Designing a minibinder for ornithine carbamoyltransferase

Our target is ornithine carbamoyltransferase from Methanobrevibacter smithii: MSNLLSVCDIKDEVLDILELAKNFKEGKMEEKPLAGKSLAMIFQKSSTRTRVSFDVGMYQLGGQALFLSSSELQMGRGEPIPDTAKVLSRFVDGIMIRAIEHDDVVELAKYSDVPVISGLTNLEHPCQALADMLTIQEHLGKLEGKKLCFVGDGNNVCNSLLLMAPLVGMDMSVACPEGYEPNEDIVNMAKKLAEEHNKEITISSDLKVALDNVDVVYTDVWVSMGDEKEAEQRQKDFAPYQVNSNLMSLANDGAIFMHCLPAIRGQEVSGEVIDGPQSVVFDEAENRLHAQKAVLYHFLK

We start from this binder: MGKYAKEFAEILEKYIDELSPSLRRRLRRFIESGSDDRRELVRLLMAFFAELKDDEEAYEEVIKAFKKAS

Backbone model:
């Protein structure tokens, strides 16, 4: 039994999962391959986006998704995570969990007798990275040899992209102000994977360095949930890193723009870029569904 | 009027002011055309929920309509 808690959990399977996602999107998969299967969906904090995508995904696969808040499961009232995992394992075929702390997902998976799939955590967002790679492949024709630059705050999405890029044959850079670099352990893992795959990882505060030969410009919000007290300082520190037409001109001709949404026009990205012809954010949003269906099929079939 | 226009028009107009102008135009065009294109509907709904603030009522209304129209 295997789980999806980190991109590293699927390092030998990423390309296969992307092919499944493509086949689901193109209508080439059998109908209702998860008929009779149930997925428990656990949310430590509500997320309509995650709930919709997994609920619709399971429905289209012929199975059922069960929404369970952590308060209904008594996880927020001191019930041990191992007991919750063992009880749910008796009733469902898989567990999706959106947690705040990554360690809670790891502990749940340790005691689960069914596959555990991370919806996201403060450390990583594997399903987003899969959807992003599907989108890049669709728009650029292939992943191998392409370069992605993440511009902004080295957050959970950035972390999963750092791990994913070498696995799919891409170089990656991060353009961030000093002090906002991605998690050091993630960077060290990403550099090890990059060395093994003959790829490069670059972290720089210099936009010209970071955006050199870049085919994909990716950004996210500067102020995440929990960072509200830092909001004014973050807006000042990140202001030089807004993805606008000028920044896009530093990347390759034909570069695409990506953002996992929701975006704040006028902060991390300008309206003319996100609403412009280089933006693939709507295809990126759709591909969350197809990537997550591939994940569900891979782990629950 | 197409099957998706029947189920979604009133629901989407309820939330349309929370969406970007470009998504508003695409959703309105889809509904007004009476399109039966399920793939385009799914694409628009994923974008809708990507732009919308967390809203449990919106989730339940849209998912119920999607399952009914499918």
């Amino acid at each position: 039994m295997s789980n999806l808690l980190s991109v590293c959990d699927i390092k030998d399977e990423v390309l296969d999962i992307l092919e499944l996602a493509k086949n689901f999107k193109e209508g080439k998969m059998e109908e209702k391959p998860l008929a009779g299967k149930s997925l428990a969906m656990i949310f430590q904090k509500s997320s309509t986006r995650t709930r919709v995508s997994f609920d619709v995904g399971m429905y289209q696969l012929g199975g059922q998704a069960l929404f369970l808040s952590s308060s209904e499961l008594q996880m927020g009232r001191g019930e041990p995570i191992p007991d919750t995992a063992k009880v749910l394992s008796r009733f469902v075929d898989g567990i999706m969990i959106r947690a705040i702390e990554h360690d809670d997902v790891v502990e749940l998976a340790k005691y689960s007798d069914v596959p555990v799939i991370s919806g996201l955590t403060n450390l990583e967002h594997p399903c987003q990275a899969l959807a992003d790679m599907l989108t890049i492949q669709e728009h650029l024709g292939k992943l191998e040899g392409k370069k992605l630059c993440f511009v902004g705050d080295g957050n959970n999405v950035c972390n999963s992209l750092l791990l994913m890029a070498p696995l799919v044959g891409m170089d990656m850079s991060v353009a961030c102000p000093e002090g906002y670099e991605p998690n050091e352990d993630i960077v060290n893992m990403a550099k090890k994977l990059a060395e093994e795959h003959n790829k490069e990882i670059t972290i720089s505060s210099d936009l010209k360095v970071a955006l050199d030969n870049v085919d994909v410009v990716y950004t996210d919000v500067w102020v995440s949930m929990g960072d509200e007290k830092e909001a004014e300082q973050r807006q000042k520190d990140f202001a030089p890193y807004q993805v606008n037409s000028n920044l896009m001109s530093l990347a390759n001709d034909g570069a695409i723009f990506m953002h996992c949404l929701p975006a704040i026009r006028g902060q991390e990205v300008s309206g003319e870029v996100i609403d412009g012809p280089q933006s693939v954010v709507f295809d990126e949003a759709e591909n969350r569904l197809h990537a997550q269906k591939a994940v569900l099929y891979h782990f629950l079939k | 009027m197409g099957k998706y226009a029947k189920e979604f028009a009133e629901i989407l107009e309820k939330y349309i002011d929370e969406l970007s102008p470009s998504l508003r135009r695409r959703l309105r065009r889809f509904i007004e055309s009476g399109s039966d294109d399920r793939r385009e509907l799914v694409r628009l709904l994923m974008a809708f929920f990507a732009e919308l603030k967390d809203d449990e009522e919106a989730y339940e209304e849209v998912i119920k309509a999607f399952k009914k129209a499918s």

Every structure here, and every gain, loss or tie, is a computational estimate rather than a measurement.

Honestly, our first variant, p.Leu19Ile, looks like a step backward in predicted binding. The binder's Leu19 sits in a loop and makes no lasting contact with the target, yet with isoleucine the complex cannot be modelled reliably. The contacts don't explain this, and the starting design remains the parent sequence, the one we build on.

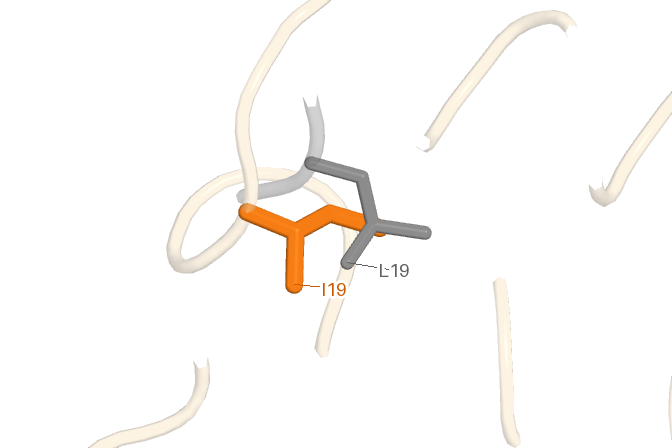
The p.Leu19Ile change is shown with the old side chain gray and the new one orange, while target residues, blue in these close-ups, are too distant to appear. Only one of the repeated predictions is pictured each time, with dashes for its possible hydrogen bonds; a bond that most other predictions lack is treated as absent in the text.

For the variant with p.Arg39Leu, p.Arg43Pro and p.Tyr59Asn, predicted affinity falls relative to the parent sequence. Both arginines, on the binder's third helix, normally form salt bridges with target Glu286. Binder Tyr59, on the fourth helix, rests against the target's Thr48, Arg51 and Val52. The variant has no dependable pose, so we can only infer that removing charges, shrinking an aromatic side chain and putting proline in a helix may each hurt.

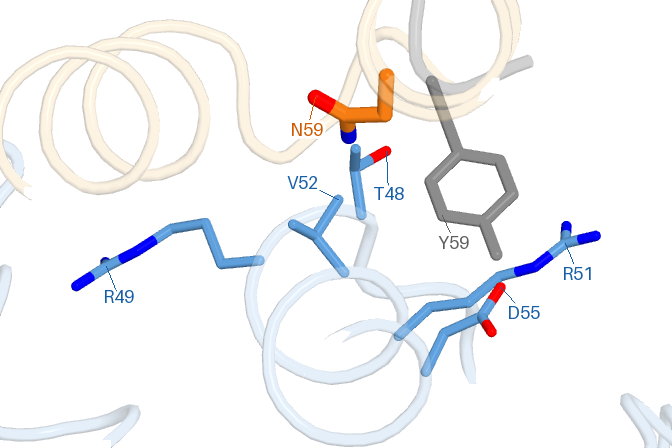
Here p.Tyr59Asn appears among target Thr48, Arg49, Arg51, Val52 and Asp55, with the variant laid onto the earlier pose.

Next we evaluate p.Arg43Met with p.Phe66Gly, and the result is a looser predicted binder than the parent sequence. Its placement is uncertain, but methionine cannot replace Arg43's salt bridges to target Asp283 and Glu286. Glycine removes the fourth-helix ring that lies against target Val56 and Tyr59, and may also loosen that helix. Either change could be responsible.

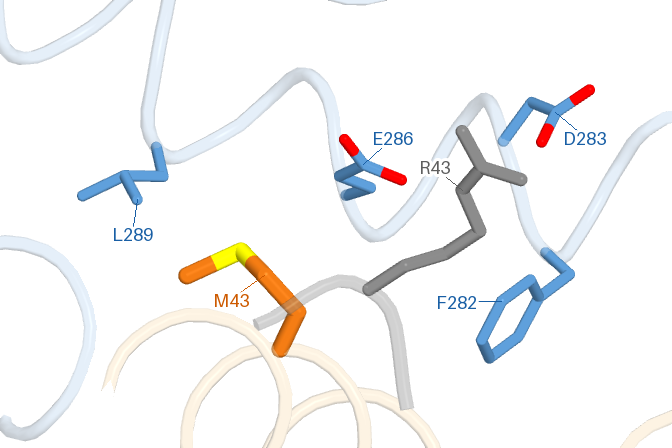
The p.Arg43Met change is drawn beside target Phe282, Asp283, Glu286 and Leu289.

Once p.Val42Asp is introduced, the design becomes a far tighter binder in the prediction. Val42, on the third helix, only grazes target Gln60 and Leu289, whereas aspartate hydrogen-bonds to Gln60 and settles against Leu289. Elsewhere, binder Ser22 meets target Phe282 and binder Leu45 meets target Val52 and Val56, although some contacts with the target's Ser47, Thr48 and Arg51 go. A polar partner for the glutamine plausibly helps seat the whole helix. This becomes the parent sequence.

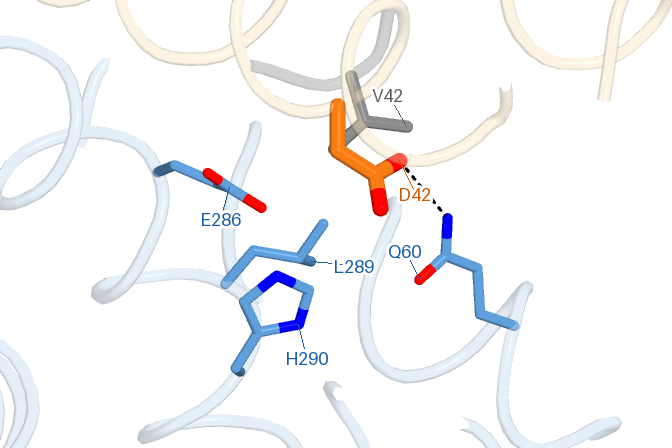
Target Gln60, Glu286, Leu289 and His290 are shown around p.Val42Asp.

From that parent sequence we build a variant with p.Arg43Lys, p.Lys53Gly and p.Asp55Asn, and it is predicted to be much the weaker binder. Lys43 keeps the salt bridge to target Asp283 but not the one to Glu286. In the binder's loop, position 53 still only brushes target Thr48, while Asn55 gains a backbone hydrogen bond to it. Binder Leu45 and Met46 both lose hold of target Val52. That lost packing, or glycine's flexibility, might matter, but we cannot single out one change.

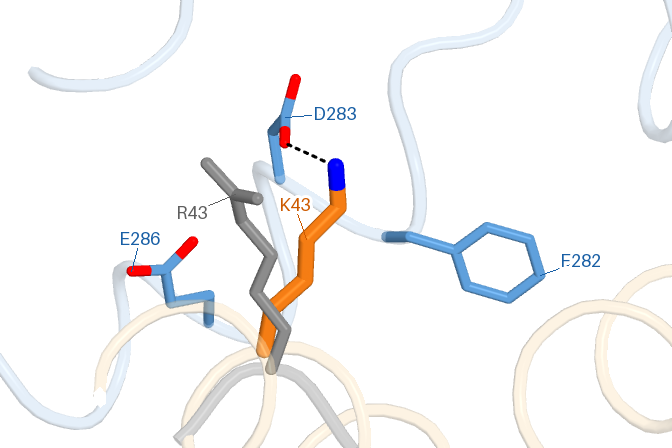
We see p.Arg43Lys with target Phe282, Asp283 and Glu286.

Frankly, p.Lys67Tyr looks like a large step backward in computed affinity. On the fourth helix, Lys67 forms a salt bridge with target Asp55 and leans on target Tyr59. Tyrosine keeps both neighbours but trades the charge pair for a hydrogen bond. Again, binder Leu45 and Met46 let go of target Val52, so the cost may lie in how this particular sequence seats itself as much as in the local trade.

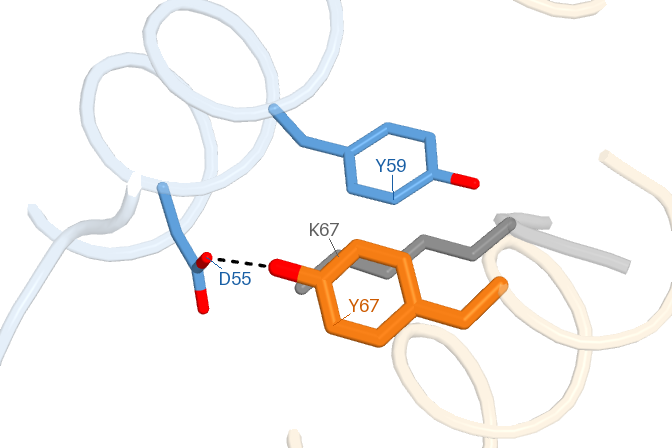
The p.Lys67Tyr change appears next to target Asp55 and Tyr59.

For the variant combining p.Leu23Phe, p.Leu52Arg and p.Ser70Ala, expected affinity stays about level. On the second helix, phenylalanine lies against target Phe282 just as leucine does, suggesting that either hydrophobic side chain serves. In the loop, Arg52 turns a glancing contact with target Arg49 into a backbone hydrogen bond, while the terminal Ala70 gives up a faint touch on target Tyr59. We keep the parent sequence.

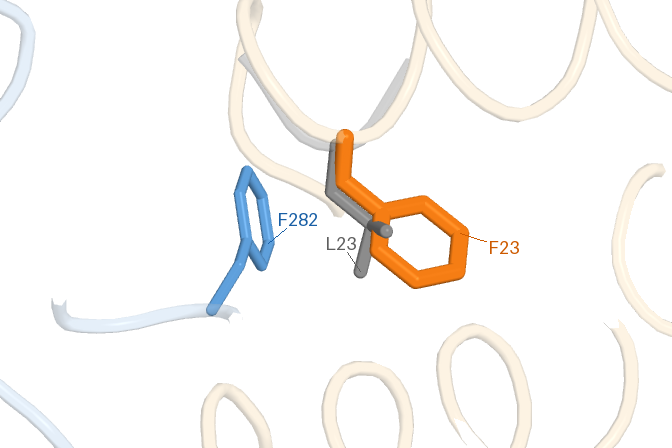
Here p.Leu23Phe is drawn with target Phe282.

Now it is p.Tyr59Glu with p.Ile63Tyr under evaluation, and the modelled binding is far looser than that of the parent sequence. Both sit on the fourth helix. Glu59 still touches target Thr48 and gains a salt bridge to Arg49, but loses the ring's contacts with Arg51 and Val52. Tyr63 stays on target Val52 and takes over the hydrogen bond to target Asp55. Elsewhere, binder Arg43 loses its bridge to target Asp283, and binder Leu45 leaves Val52. The new polar contacts apparently cannot repay these losses.

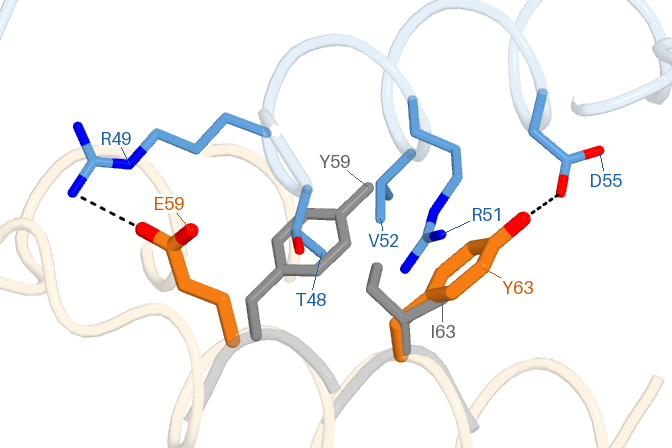
Both p.Tyr59Glu and p.Ile63Tyr appear with target Thr48, Arg49, Arg51, Val52 and Asp55, with the old binder laid onto the new pose.

With p.Arg38Ile in place, predicted binding becomes neither tighter nor weaker. Arg38, on the third helix, scarcely reaches target Gln60, and isoleucine has no persistent contact, so there is probably little here to lose. We leave this change behind.

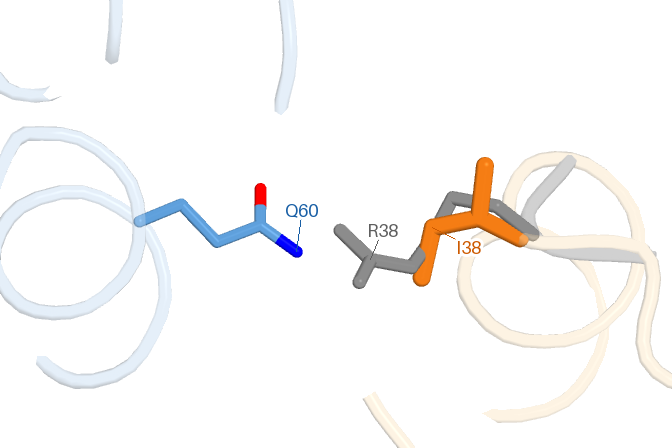
The p.Arg38Ile change is shown near target Gln60.

The p.Asp55Asn variant comes from the same parent sequence and is computed to be neither stronger nor weaker. Either side chain in this binder loop merely skims target Thr48, so the charge seems dispensable. We don't keep the change, but it tells us that asparagine alone does not account for the earlier loss in which it took part.

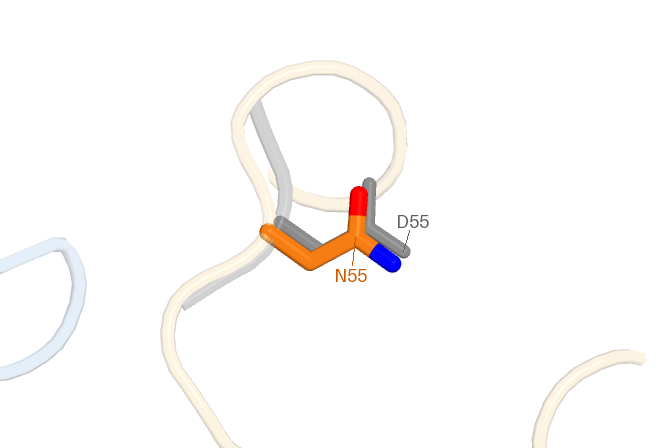
Here is p.Asp55Asn, with no target residue near enough to draw.

Honestly, p.Arg38Lys with p.Arg43Lys looks like an improvement in predicted binding. Lys38 gives up arginine's faint touch on target Gln60. Lys43 loses the salt bridge to target Glu286 but keeps the one to Asp283, and now lies along Phe282 and Asp283 as well as Glu286. Lysine's hydrocarbon stem and charged tip plausibly suit this aromatic and acidic patch. Still, neither change is tested alone, and the same Lys43 appears in an earlier losing combination. Both changes enter the parent sequence.

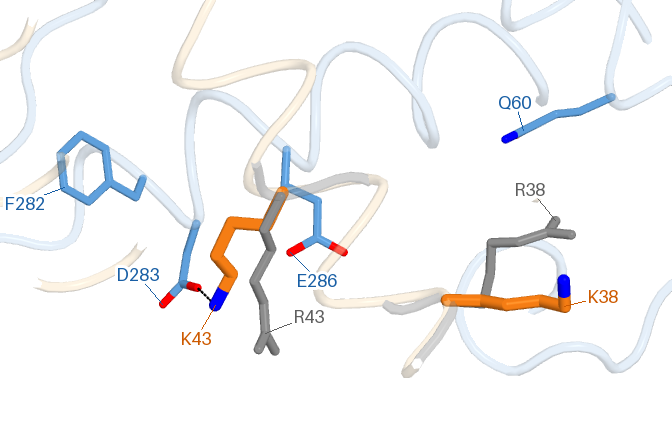
We see p.Arg43Lys and p.Arg38Lys with target Gln60, Phe282, Asp283 and Glu286.

For the p.Glu18Gln and p.Arg28Gln variant, computed affinity holds roughly steady. These positions, on the first and second helices, have no regular contact with the target before or after. Elsewhere, binder Arg39 loses its salt bridge to target Glu286, while binder Asp42 no longer sits close to that same negative charge, and the two effects may cancel. The parent sequence stands.

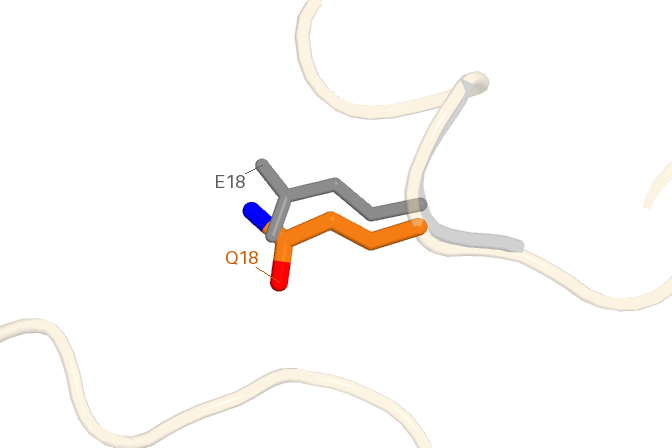
The p.Glu18Gln change is shown with no target residue in drawing range.

We turn to p.Asp55Trp, and the resulting design is predicted to bind far more loosely than the parent sequence. The binder's Asp55 hardly meets target Thr48, and with tryptophan no trustworthy pose emerges. Since asparagine is tolerated here, bulk is a likelier problem than lost charge, perhaps because the large ring crowds or reshapes the loop.

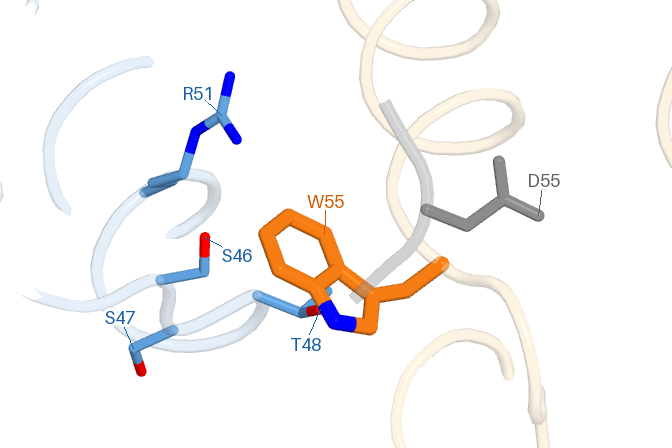
Target Ser46, Ser47, Thr48 and Arg51 are drawn around p.Asp55Trp.

Once p.Leu19Ile, p.Arg26Met and p.Lys67Tyr are introduced together, the design becomes a tighter predicted binder. Ile19, like leucine, stays out of contact. On the second helix, Met26 nestles against target Phe282, which arginine only grazes, and binder Glu51 joins it there. Tyr67 exchanges the salt bridge with target Asp55 for a hydrogen bond and covers target Val56 as well as Tyr59. Notice that p.Leu19Ile and p.Lys67Tyr each lose when tried alone in earlier backgrounds, and that this time binder Leu45 keeps its contacts. Methionine against an aromatic ring is an attractive explanation, but no variant isolates it. All three changes carry forward.

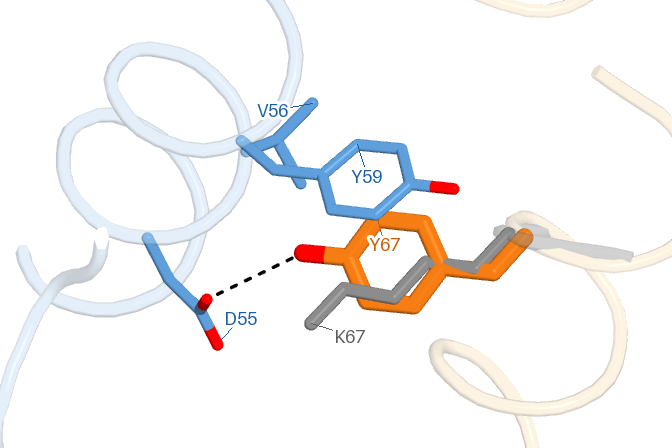
Here p.Lys67Tyr appears with target Asp55, Val56 and Tyr59.

The variant with p.Ser22Asp and p.Asp54Trp is built from this new parent sequence, and it is the weaker binder in the prediction. On the second helix, Ser22 hydrogen-bonds to target Asp275, whereas aspartate sets one negative charge beside another. In the loop, Trp54 spreads over target Ser46, Ser47 and Thr48 but forfeits aspartate's hydrogen bonds to Thr48. Repulsion, lost hydrogen bonds or both could explain the drop, and we keep neither change.

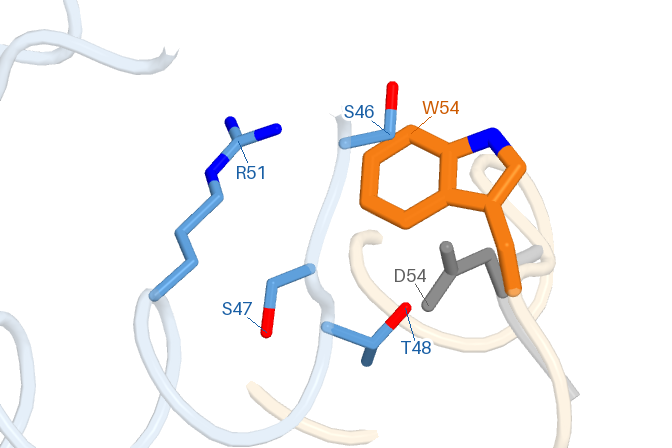
The p.Asp54Trp change is drawn beside target Ser46, Ser47, Thr48 and Arg51.

Our best design therefore carries p.Leu19Ile, p.Arg26Met, p.Arg38Lys, p.Val42Asp, p.Arg43Lys and p.Lys67Tyr. Its interface is modelled with confidence, and its predicted binding is far better than at the start. Here is its sequence: MGKYAKEFAEILEKYIDEISPSLRRMLRRFIESGSDDKRELDKLLMAFFAELKDDEEAYEEVIKAFYKAS

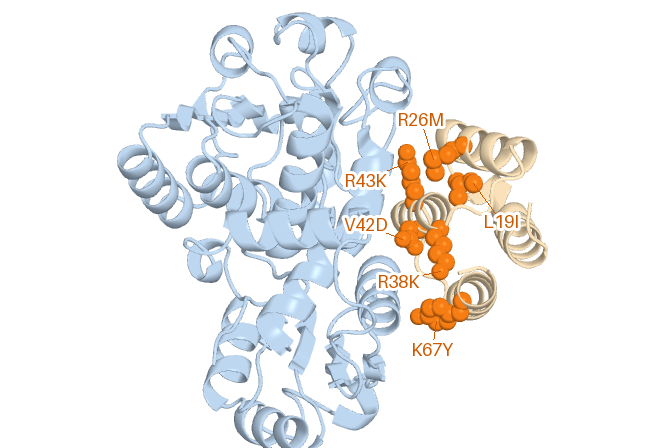
The whole final complex is shown with the target pale blue, the binder pale orange and the side chains that differ from the start as orange spheres.

So what does this target want? Along the binder's third helix, the predictions favor aspartate at 42 to hydrogen-bond with target Gln60, the one gain we can assign to a single change. They also favor a positive side chain at 43 beside target Asp283, lysine in our best design. Hydrophobic Leu45, Met46 and Phe49 cover the target's Val52, Val56 and Leu289, while binder Leu23, Met26 and Ala47 gather around target Phe282. On the fourth helix, the favored design has tyrosine at 59 and, depending on the surrounding sequence, at 67, each combining packing with a hydrogen bond to target Asp55. Small polar residues, Ser22 and Asp54, supply hydrogen bonds to target Asp275 and Thr48 respectively.

The predictions argue against tryptophan at binder position 55 and against changes that pull binder Leu45 off target Val52. More tentatively, because these changes come in groups, they discourage a negative charge at binder position 22, bulk at 54, losing the ring at 59 or 66, and proline or glycine within the contacting helices.